# Substitutions in a minibinder against a bacterial YCII-related domain-containing protein

The surface that the binder covered was mostly helical, with loops and a short stretch of strand alongside, and it mixed aromatic and aliphatic side chains with polar and charged ones. It belonged to our target, a bacterial YCII-related domain-containing protein, of which the sequence below may be a single domain.

Target sequence: MARAQLLQFIYTLEPVRPEVVTDPNVWTEKDEQTFQRHWAYLSKATEEGIVILAGRAQDGQGPAICVFEAKSEAEARTFMESDPFVAEGFARARLHPFRVALQRKQKI

Starting binder, 77 residues: MDELERRVMEVIEAVLRDGRPKTLELRGRRYEVRPENVRRYVRWFLFAFVPGRPDYEEIARRMRRRLRELLRRYGRR

Predicted structure:
């Protein structure tokens, strides 16, 4: 097997309660705690190079996504299911094989 | 985000100063900010409009610090 043959995946996140995206009054302390753990999870994975990009649509309607690398679909699914948003029941997730076709150079 | 952050904190200041609800418009949607929900609003805002940049922690810390300053200045709700 060739070394470092990593496959790419995307998962989408959809809140179980969609109104959390558009109505601040439904945001709970539990939601905040789950969000903090989710942020830490993806931040660490990004620093380690596992996550290529993560983001959220800014219109209150579109998806949140995580684009990342894994050695197999089984590893990708474990990574997705370990995301606190998924593990703690804040959001449903769907995993897809993916290809980053174009990416600009980092210049921030 | 600097513009969104500034707009949010300006409305929160006005809400705390006047002691009554005010409307904030973000990206074409209107939100009611009330004196009793300013903390929840900042936390929700950071989730819903998560900064699309590497410094979420810096932005979050800056907004939370500003909120503490405003709460001290205008008293508790």
């Amino acid at each position: 097997m060739a070394r470092a043959q990593l496959l790419q995946f995307i998962y989408t996140l959809e809140p179980v309660r969609p109104e959390v995206v558009t109505d601040p009054n439904v945001w709970t302390e539990k939601d905040e705690q789950t969000f903090q753990r989710h942020w830490a999870y993806l931040s660490k994975a990004t620093e380690e190079g596992i996550v290529i990009l993560a983001g959220r649509a800014q219109d209150g309607q579109g998806p949140a996504i995580c684009v990342f690398e894994a050695k197999s679909e089984a590893e990708a699914r474990t990574f997705m299911e370990s995301d606190p948003f998924v593990a703690e029941g804040f959001a449903r997730a769907r995993l897809h094989p993916f290809r980053v076709a174009l990416q600009r150079k980092q210049k921030i | 985000m600097d513009e969104l952050e500034r707009r949010v904190m300006e409305v929160i200041e006005a809400v705390l100063r006047d002691g009554r609800p005010k409307t904030l418009e973000l990206r074409g949607r209107r939100y009611e900010v009330r004196p009793e929900n300013v903390r929840r609003y900042v936390r929700w805002f950071l989730f819903a409009f998560v900064p699309g940049r590497p410094d979420y922690e810096e932005i979050a810390r800056r907004m939370r610090r500003r909120l503490r300053e405003l709460l001290r200045r205008y008293g508790r709700r």

All structures and outcomes here were predictions, with no experimental measurements behind them.

At the start, the binder's second helix lay along the target, presenting Arg40, Tyr41, Arg43, Trp44, Phe47 and Val50. Its loop residues Arg34 and Asn37 hydrogen-bonded to target Asn25, while Tyr56 and Glu57 of its third helix met target Trp39. Each mutant carried a substitution in the binder and was compared with its parent, the best design up to that point, which we will call the working design.

(1) The substitution p.Ala48Val was strongly disfavored by the calculation. Binder Ala48, in the second helix, had only grazed target Val21, Arg56 and Gln58. With valine, the binder could not be placed reliably. Light contact need not mean spare room, and a branched side chain may have been too bulky here. Alanine stayed.

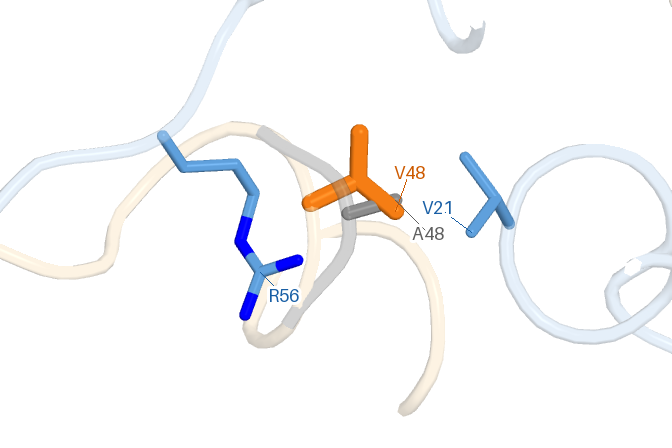
The site of p.Ala48Val near target Val21 and Arg56, with the old side chain in gray, the new one in orange and target residues in blue. Only one of the repeated predictions is pictured each time, with dashes for its possible hydrogen bonds; the discussion ignores those that don't recur across predictions.

(2) With p.Trp44Glu, the mutant scored far below the working design and was dropped. From the second helix, binder Trp44 had covered target Val21 through Pro24 and Trp27, and hydrogen-bonded to the backbone of target Val20. Glutamate gave no dependable model of the complex, probably because a small, charged carboxylate could replace neither the broad ring nor its hydrogen-bond donor.

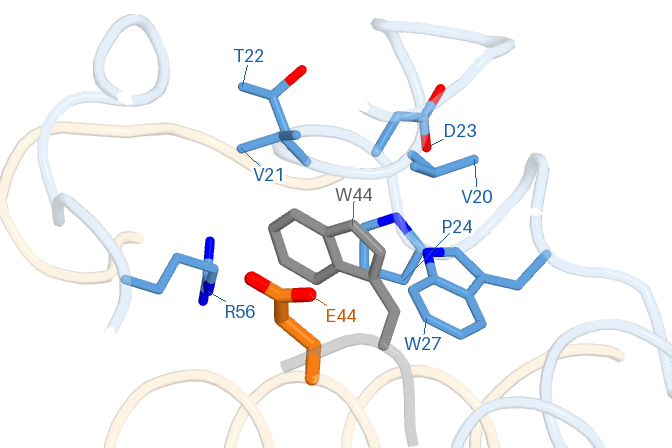
A view of p.Trp44Glu with target Val20 through Pro24, Trp27 and Arg56.

(3) Next door, p.Arg43Lys was predicted to be harmless, but no improvement. Lysine rested against target Glu32, as arginine had, and added a salt bridge to target Glu29. Elsewhere, binder Arg27 gained a hydrogen bond to the target's Gln58 backbone, while binder Asn37, Phe47 and Val50 lost contact with target Asn25, Val21 and Trp39, respectively. Gains and losses may have cancelled, and arginine was retained.

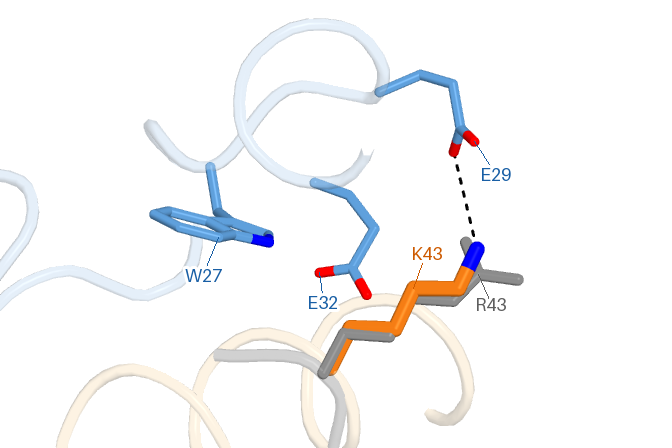
The substitution p.Arg43Lys beside target Trp27, Glu29 and Glu32.

(4) In the binder's second strand, p.Tyr31Ser came out ahead in the prediction. Tyrosine had merely brushed target Thr22 and Pro24, whereas serine sat against that proline. Binder Arg29 gained a hydrogen bond to the target's Val21 backbone and contact with its Gly60, and the backbone of binder Phe49 bonded to target Gln58. Removing the ring may have let the surfaces settle together. Ser31 entered the working design.

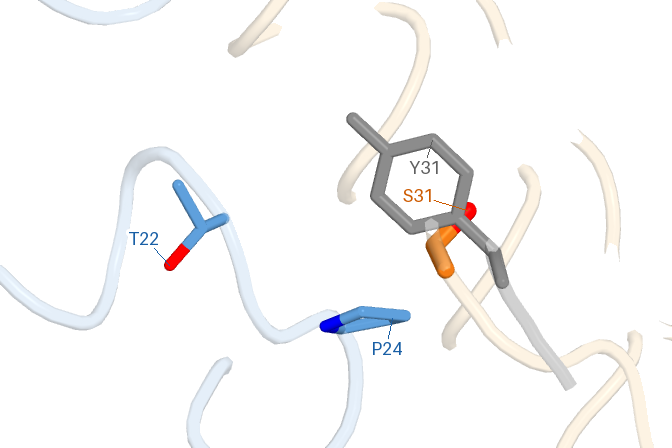
A close-up of p.Tyr31Ser with target Thr22 and Pro24.

(5) On this new background, p.Ala48Val was expected to give a much weaker binder. Alanine's faint contacts with target Val21, Arg56 and Gln58 again gave way to a complex that could not be modelled with confidence. Binder Ser31 had apparently done nothing to accommodate valine, which was set aside.

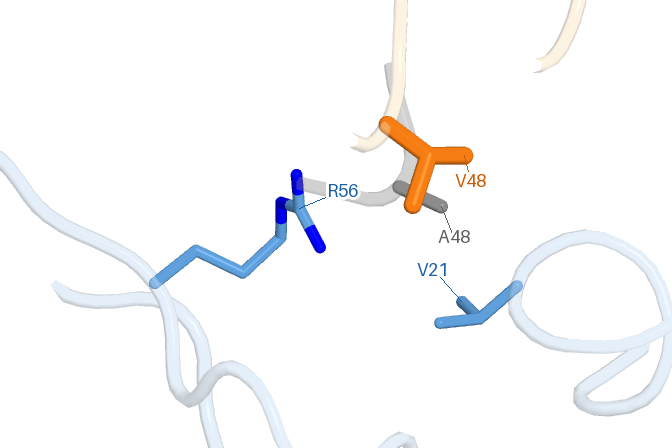
Target Val21 and Arg56 beside the binder's p.Ala48Val substitution.

(6) The calculation favored p.Pro51Ala, in the loop after the second helix. Proline had made no lasting contact, but alanine lay against target Phe35 and hydrogen-bonded through its backbone to target Arg56. Replacing proline loosens the backbone and restores an amide hydrogen, either of which could have helped. Although binder Arg29 lost its contacts with target Gln58, Asp59 and Gly60, Ala51 was carried forward with Ser31.

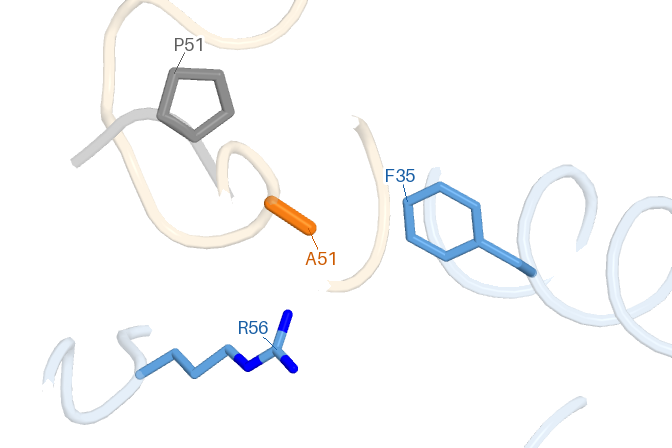
The substitution p.Pro51Ala near target Phe35 and Arg56, with the old binder superimposed on the new pose.

(7) The mutant carrying p.Arg43Tyr fell far behind in the prediction and was not kept. Tyrosine preserved arginine's contact with target Glu32 and also reached target Trp27 and Gln36, while binder Arg39 formed a salt bridge to that glutamate. However, binder Ala51 lost its hydrogen bond to target Arg56, and binder Trp44 left target Asp23. The rigid ring may have won its contacts by displacing more useful ones.

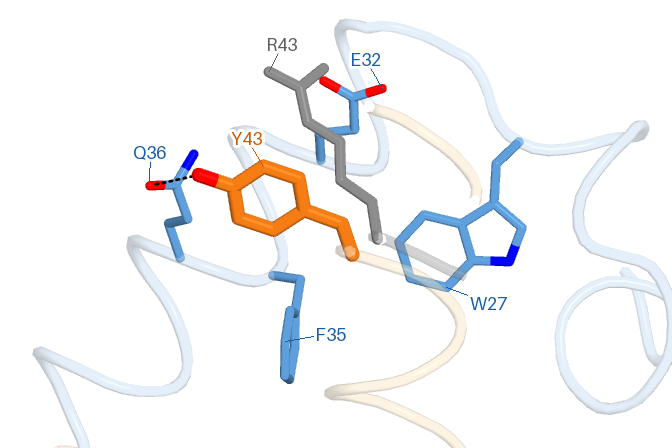
A view of p.Arg43Tyr among target Trp27, Glu32, Phe35 and Gln36.

(8) With binder Ser31 and Ala51 in place, p.Ala48Val scored far below the working design. This time there was a pose to inspect: valine pressed on target Val21, which alanine had only skimmed. Despite new hydrogen bonds elsewhere, binder Phe47 came away from target Val20, and binder Ala51 lost its bond to target Arg56. Valine may have acted as a wedge, and it was discarded.

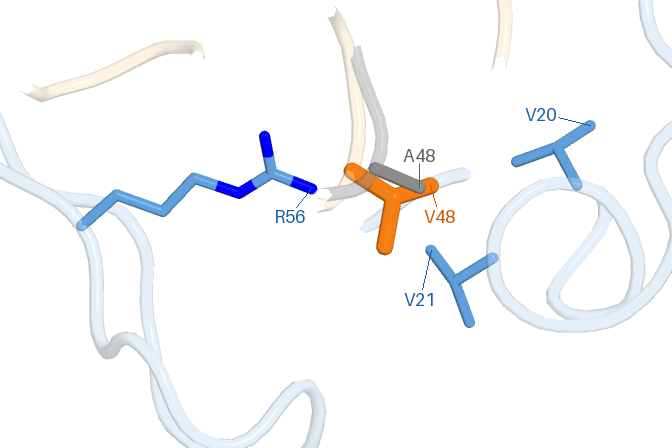
The site of p.Ala48Val with target Val20, Val21 and Arg56.

(9) The substitution p.Arg43His was predicted to be very harmful. Histidine still touched target Glu32, and binder Asn37 and Phe47 regained target Asn25 and Val21, but the hydrogen bond from binder Ala51 to target Arg56 disappeared. Taken with lysine and tyrosine, this suggested that the acidic patch suited a long, flexible, positive side chain better than a ring. Arginine remained.

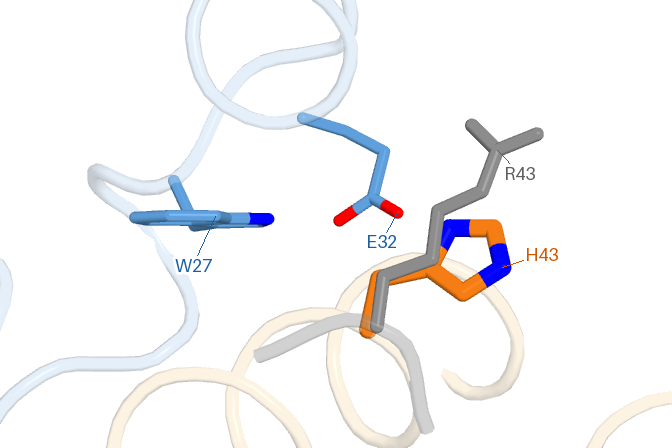
A close-up of p.Arg43His with target Trp27 and Glu32.

(10) Back in the second strand, p.Arg29Lys was expected to make a stronger binder. Lysine lay against target Thr22 just as arginine had, and the only new contact was binder Ala48 settling onto target Val21. So small a difference did not clearly explain the gain. Lys29 joined Ser31 and Ala51 in the working design.

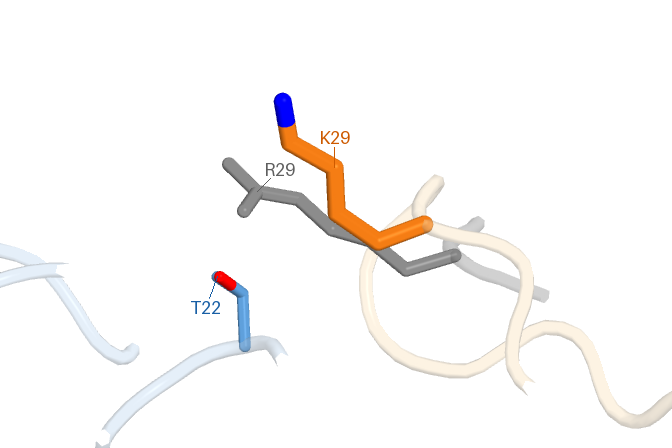
The substitution p.Arg29Lys next to target Thr22.

(11) In the second helix, p.Arg40Ser was disfavored by the calculation. Arginine had hydrogen-bonded to the target's Pro24 backbone and leaned on its Trp27. Serine did the same and added bonds to the backbone of target Val26 and Trp27, with further bonds forming nearby. Yet binder Trp44 lost its bond to target Val20, and binder Arg27 left target Asp59 and Gly60. Those losses may have outweighed the gains, and arginine stayed.

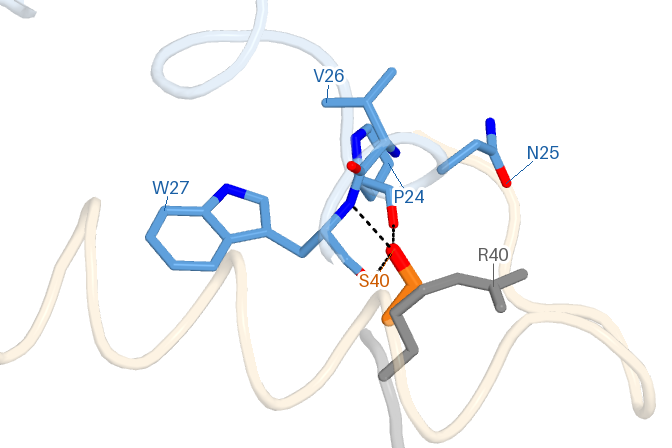
A view of p.Arg40Ser along target Pro24, Asn25, Val26 and Trp27.

(12) The p.Phe47Gln mutant came out far behind in the prediction and went no further. Binder Phe47, in the second helix, had nestled among target Val20, Trp27, Phe35, Arg56, Phe85 and Phe90, with its backbone bonded to that arginine. With glutamine, no trustworthy arrangement emerged. A polar amide was presumably a poor filling for this largely aromatic pocket.

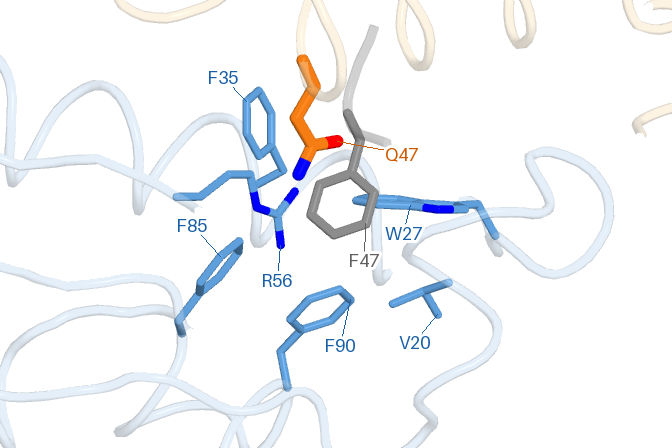
The site of p.Phe47Gln amid target Val20, Trp27, Phe35, Arg56, Phe85 and Phe90.

(13) Tried on the updated working design, p.Arg43Lys scored about level with it. Lysine again kept the contact with target Glu32 and added a salt bridge to target Glu29, now with no changes elsewhere. A surface salt bridge often gains little, because both partners must give up water, and that may have applied here. The substitution was not adopted.

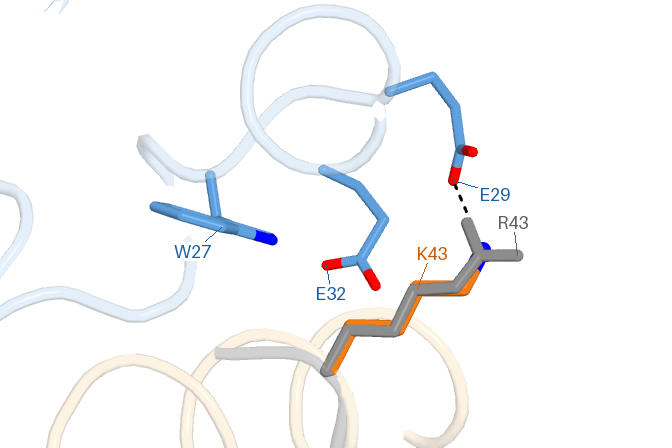
Target Trp27, Glu29 and Glu32 around the binder's p.Arg43Lys substitution.

(14) In a binder loop, p.Arg27Glu was predicted to be harmful. Arginine had hydrogen-bonded to the target's Gln58 backbone and lain across its Asp59 and Gly60. Glutamate scarcely reached target Gln58, and binder Ala48 slipped off target Val21. The carboxylate could not donate a hydrogen bond and may have been repelled by the aspartate. Arginine was kept.

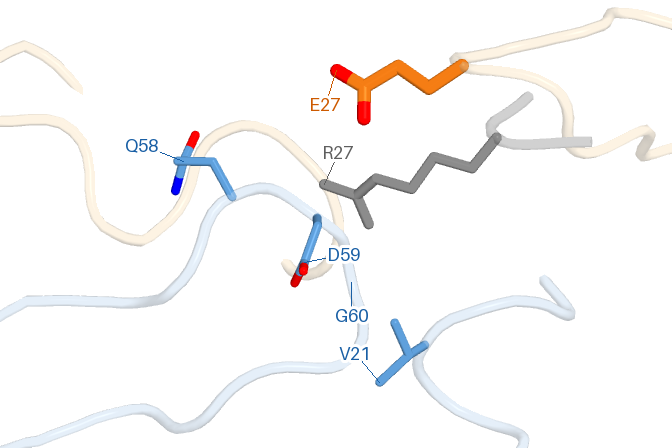
A close-up of p.Arg27Glu with target Val21, Gln58, Asp59 and Gly60.

(15) The calculation strongly disfavored p.Ala48Met. Like alanine, methionine touched target Val21, and its backbone added a hydrogen bond to target Arg56. Other polar contacts appeared too, but binder Arg27 lifted off target Asp59 and Gly60, and binder Trp44 off target Asp23. Since methionine is unbranched and comfortable in helices, size seemed the likeliest fault it shared with valine. Alanine was retained.

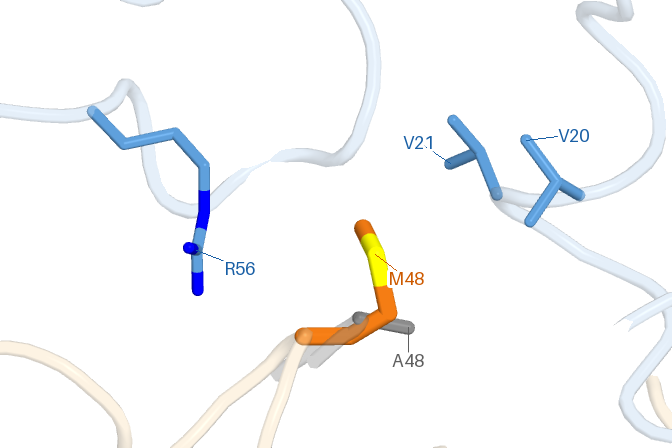
The substitution p.Ala48Met beside target Val20, Val21 and Arg56.

(16) With p.Tyr56Asn, in the third helix, the mutant was expected to be a much weaker binder and was set aside. Tyrosine had spanned target Phe35 and Trp39, whereas asparagine reached only the tryptophan. Binder Arg40 gained a salt bridge to target Glu32, but binder Ala48 lost target Val21, and binder Ala51 its bond to target Arg56. The short amide probably covered too little of this aromatic surface.

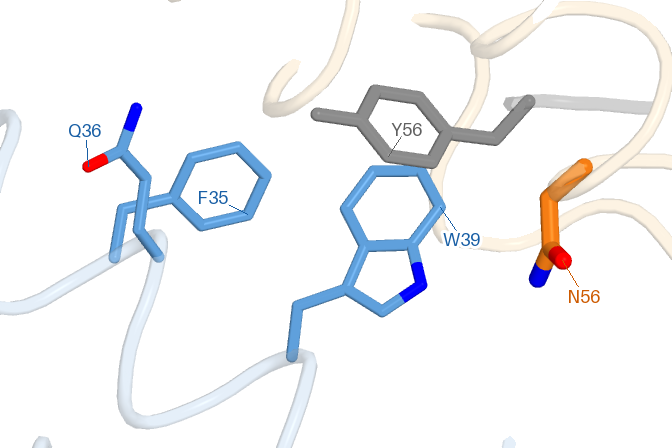
A view of p.Tyr56Asn with target Phe35, Gln36 and Trp39.

(17) The p.Trp44Phe mutant scored far below the working design, which kept its tryptophan. Phenylalanine still covered target Val21 through Pro24, but lost both the contact with target Trp27 and the hydrogen bond to the target's Val20 backbone. Aromatic character alone seemed insufficient, and the indole's reach, its NH group, or both probably mattered.

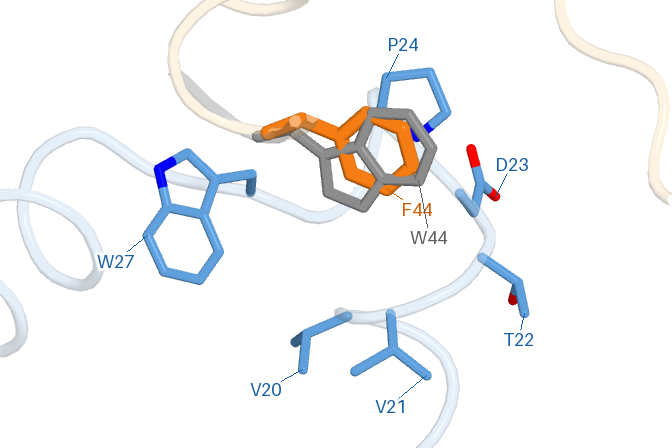
The site of p.Trp44Phe with target Val20 through Pro24 and Trp27.

The best design overall therefore carried p.Arg29Lys + p.Tyr31Ser + p.Pro51Ala. It came out far ahead of the starting binder in the prediction, and its interface was modelled with confidence.

Final binder sequence: MDELERRVMEVIEAVLRDGRPKTLELRGKRSEVRPENVRRYVRWFLFAFVAGRPDYEEIARRMRRRLRELLRRYGRR

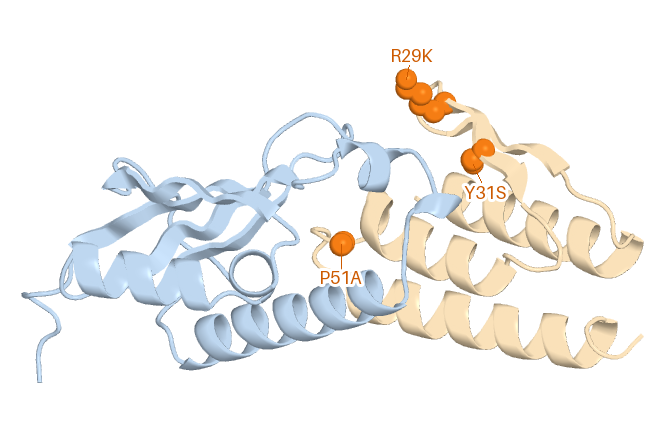
The whole final complex, with the target in pale blue, the binder in pale orange and the side chains changed by p.Arg29Lys + p.Tyr31Ser + p.Pro51Ala as orange spheres.

So what did this target want from a binder? Above all, the predictions favored an aromatic core: binder Trp44 over the target's Val20 to Pro24 stretch and Trp27, binder Phe47 in the pocket lined by target Phe35, Phe85 and Phe90, and binder Tyr56 across target Phe35 and Trp39. Around it they favored long, positive side chains, with arginine at binder positions 27 and 40 reaching the target's backbone, and arginine or lysine at 43 facing its glutamates. Lysine was preferred to arginine at binder position 29, for unclear reasons.

Elsewhere on the binder, the predictions favored small residues: serine at 31, alanine at 48, and alanine at 51, whose backbone bond to target Arg56 vanished in several strongly disfavored mutants. The things to avoid were polar replacements for the aromatic core, a smaller ring at binder position 44, added bulk at 48, rings at 43, a negative charge at 27 and shortening to serine at 40. New contacts were generally not predicted to pay when they disturbed those of the core.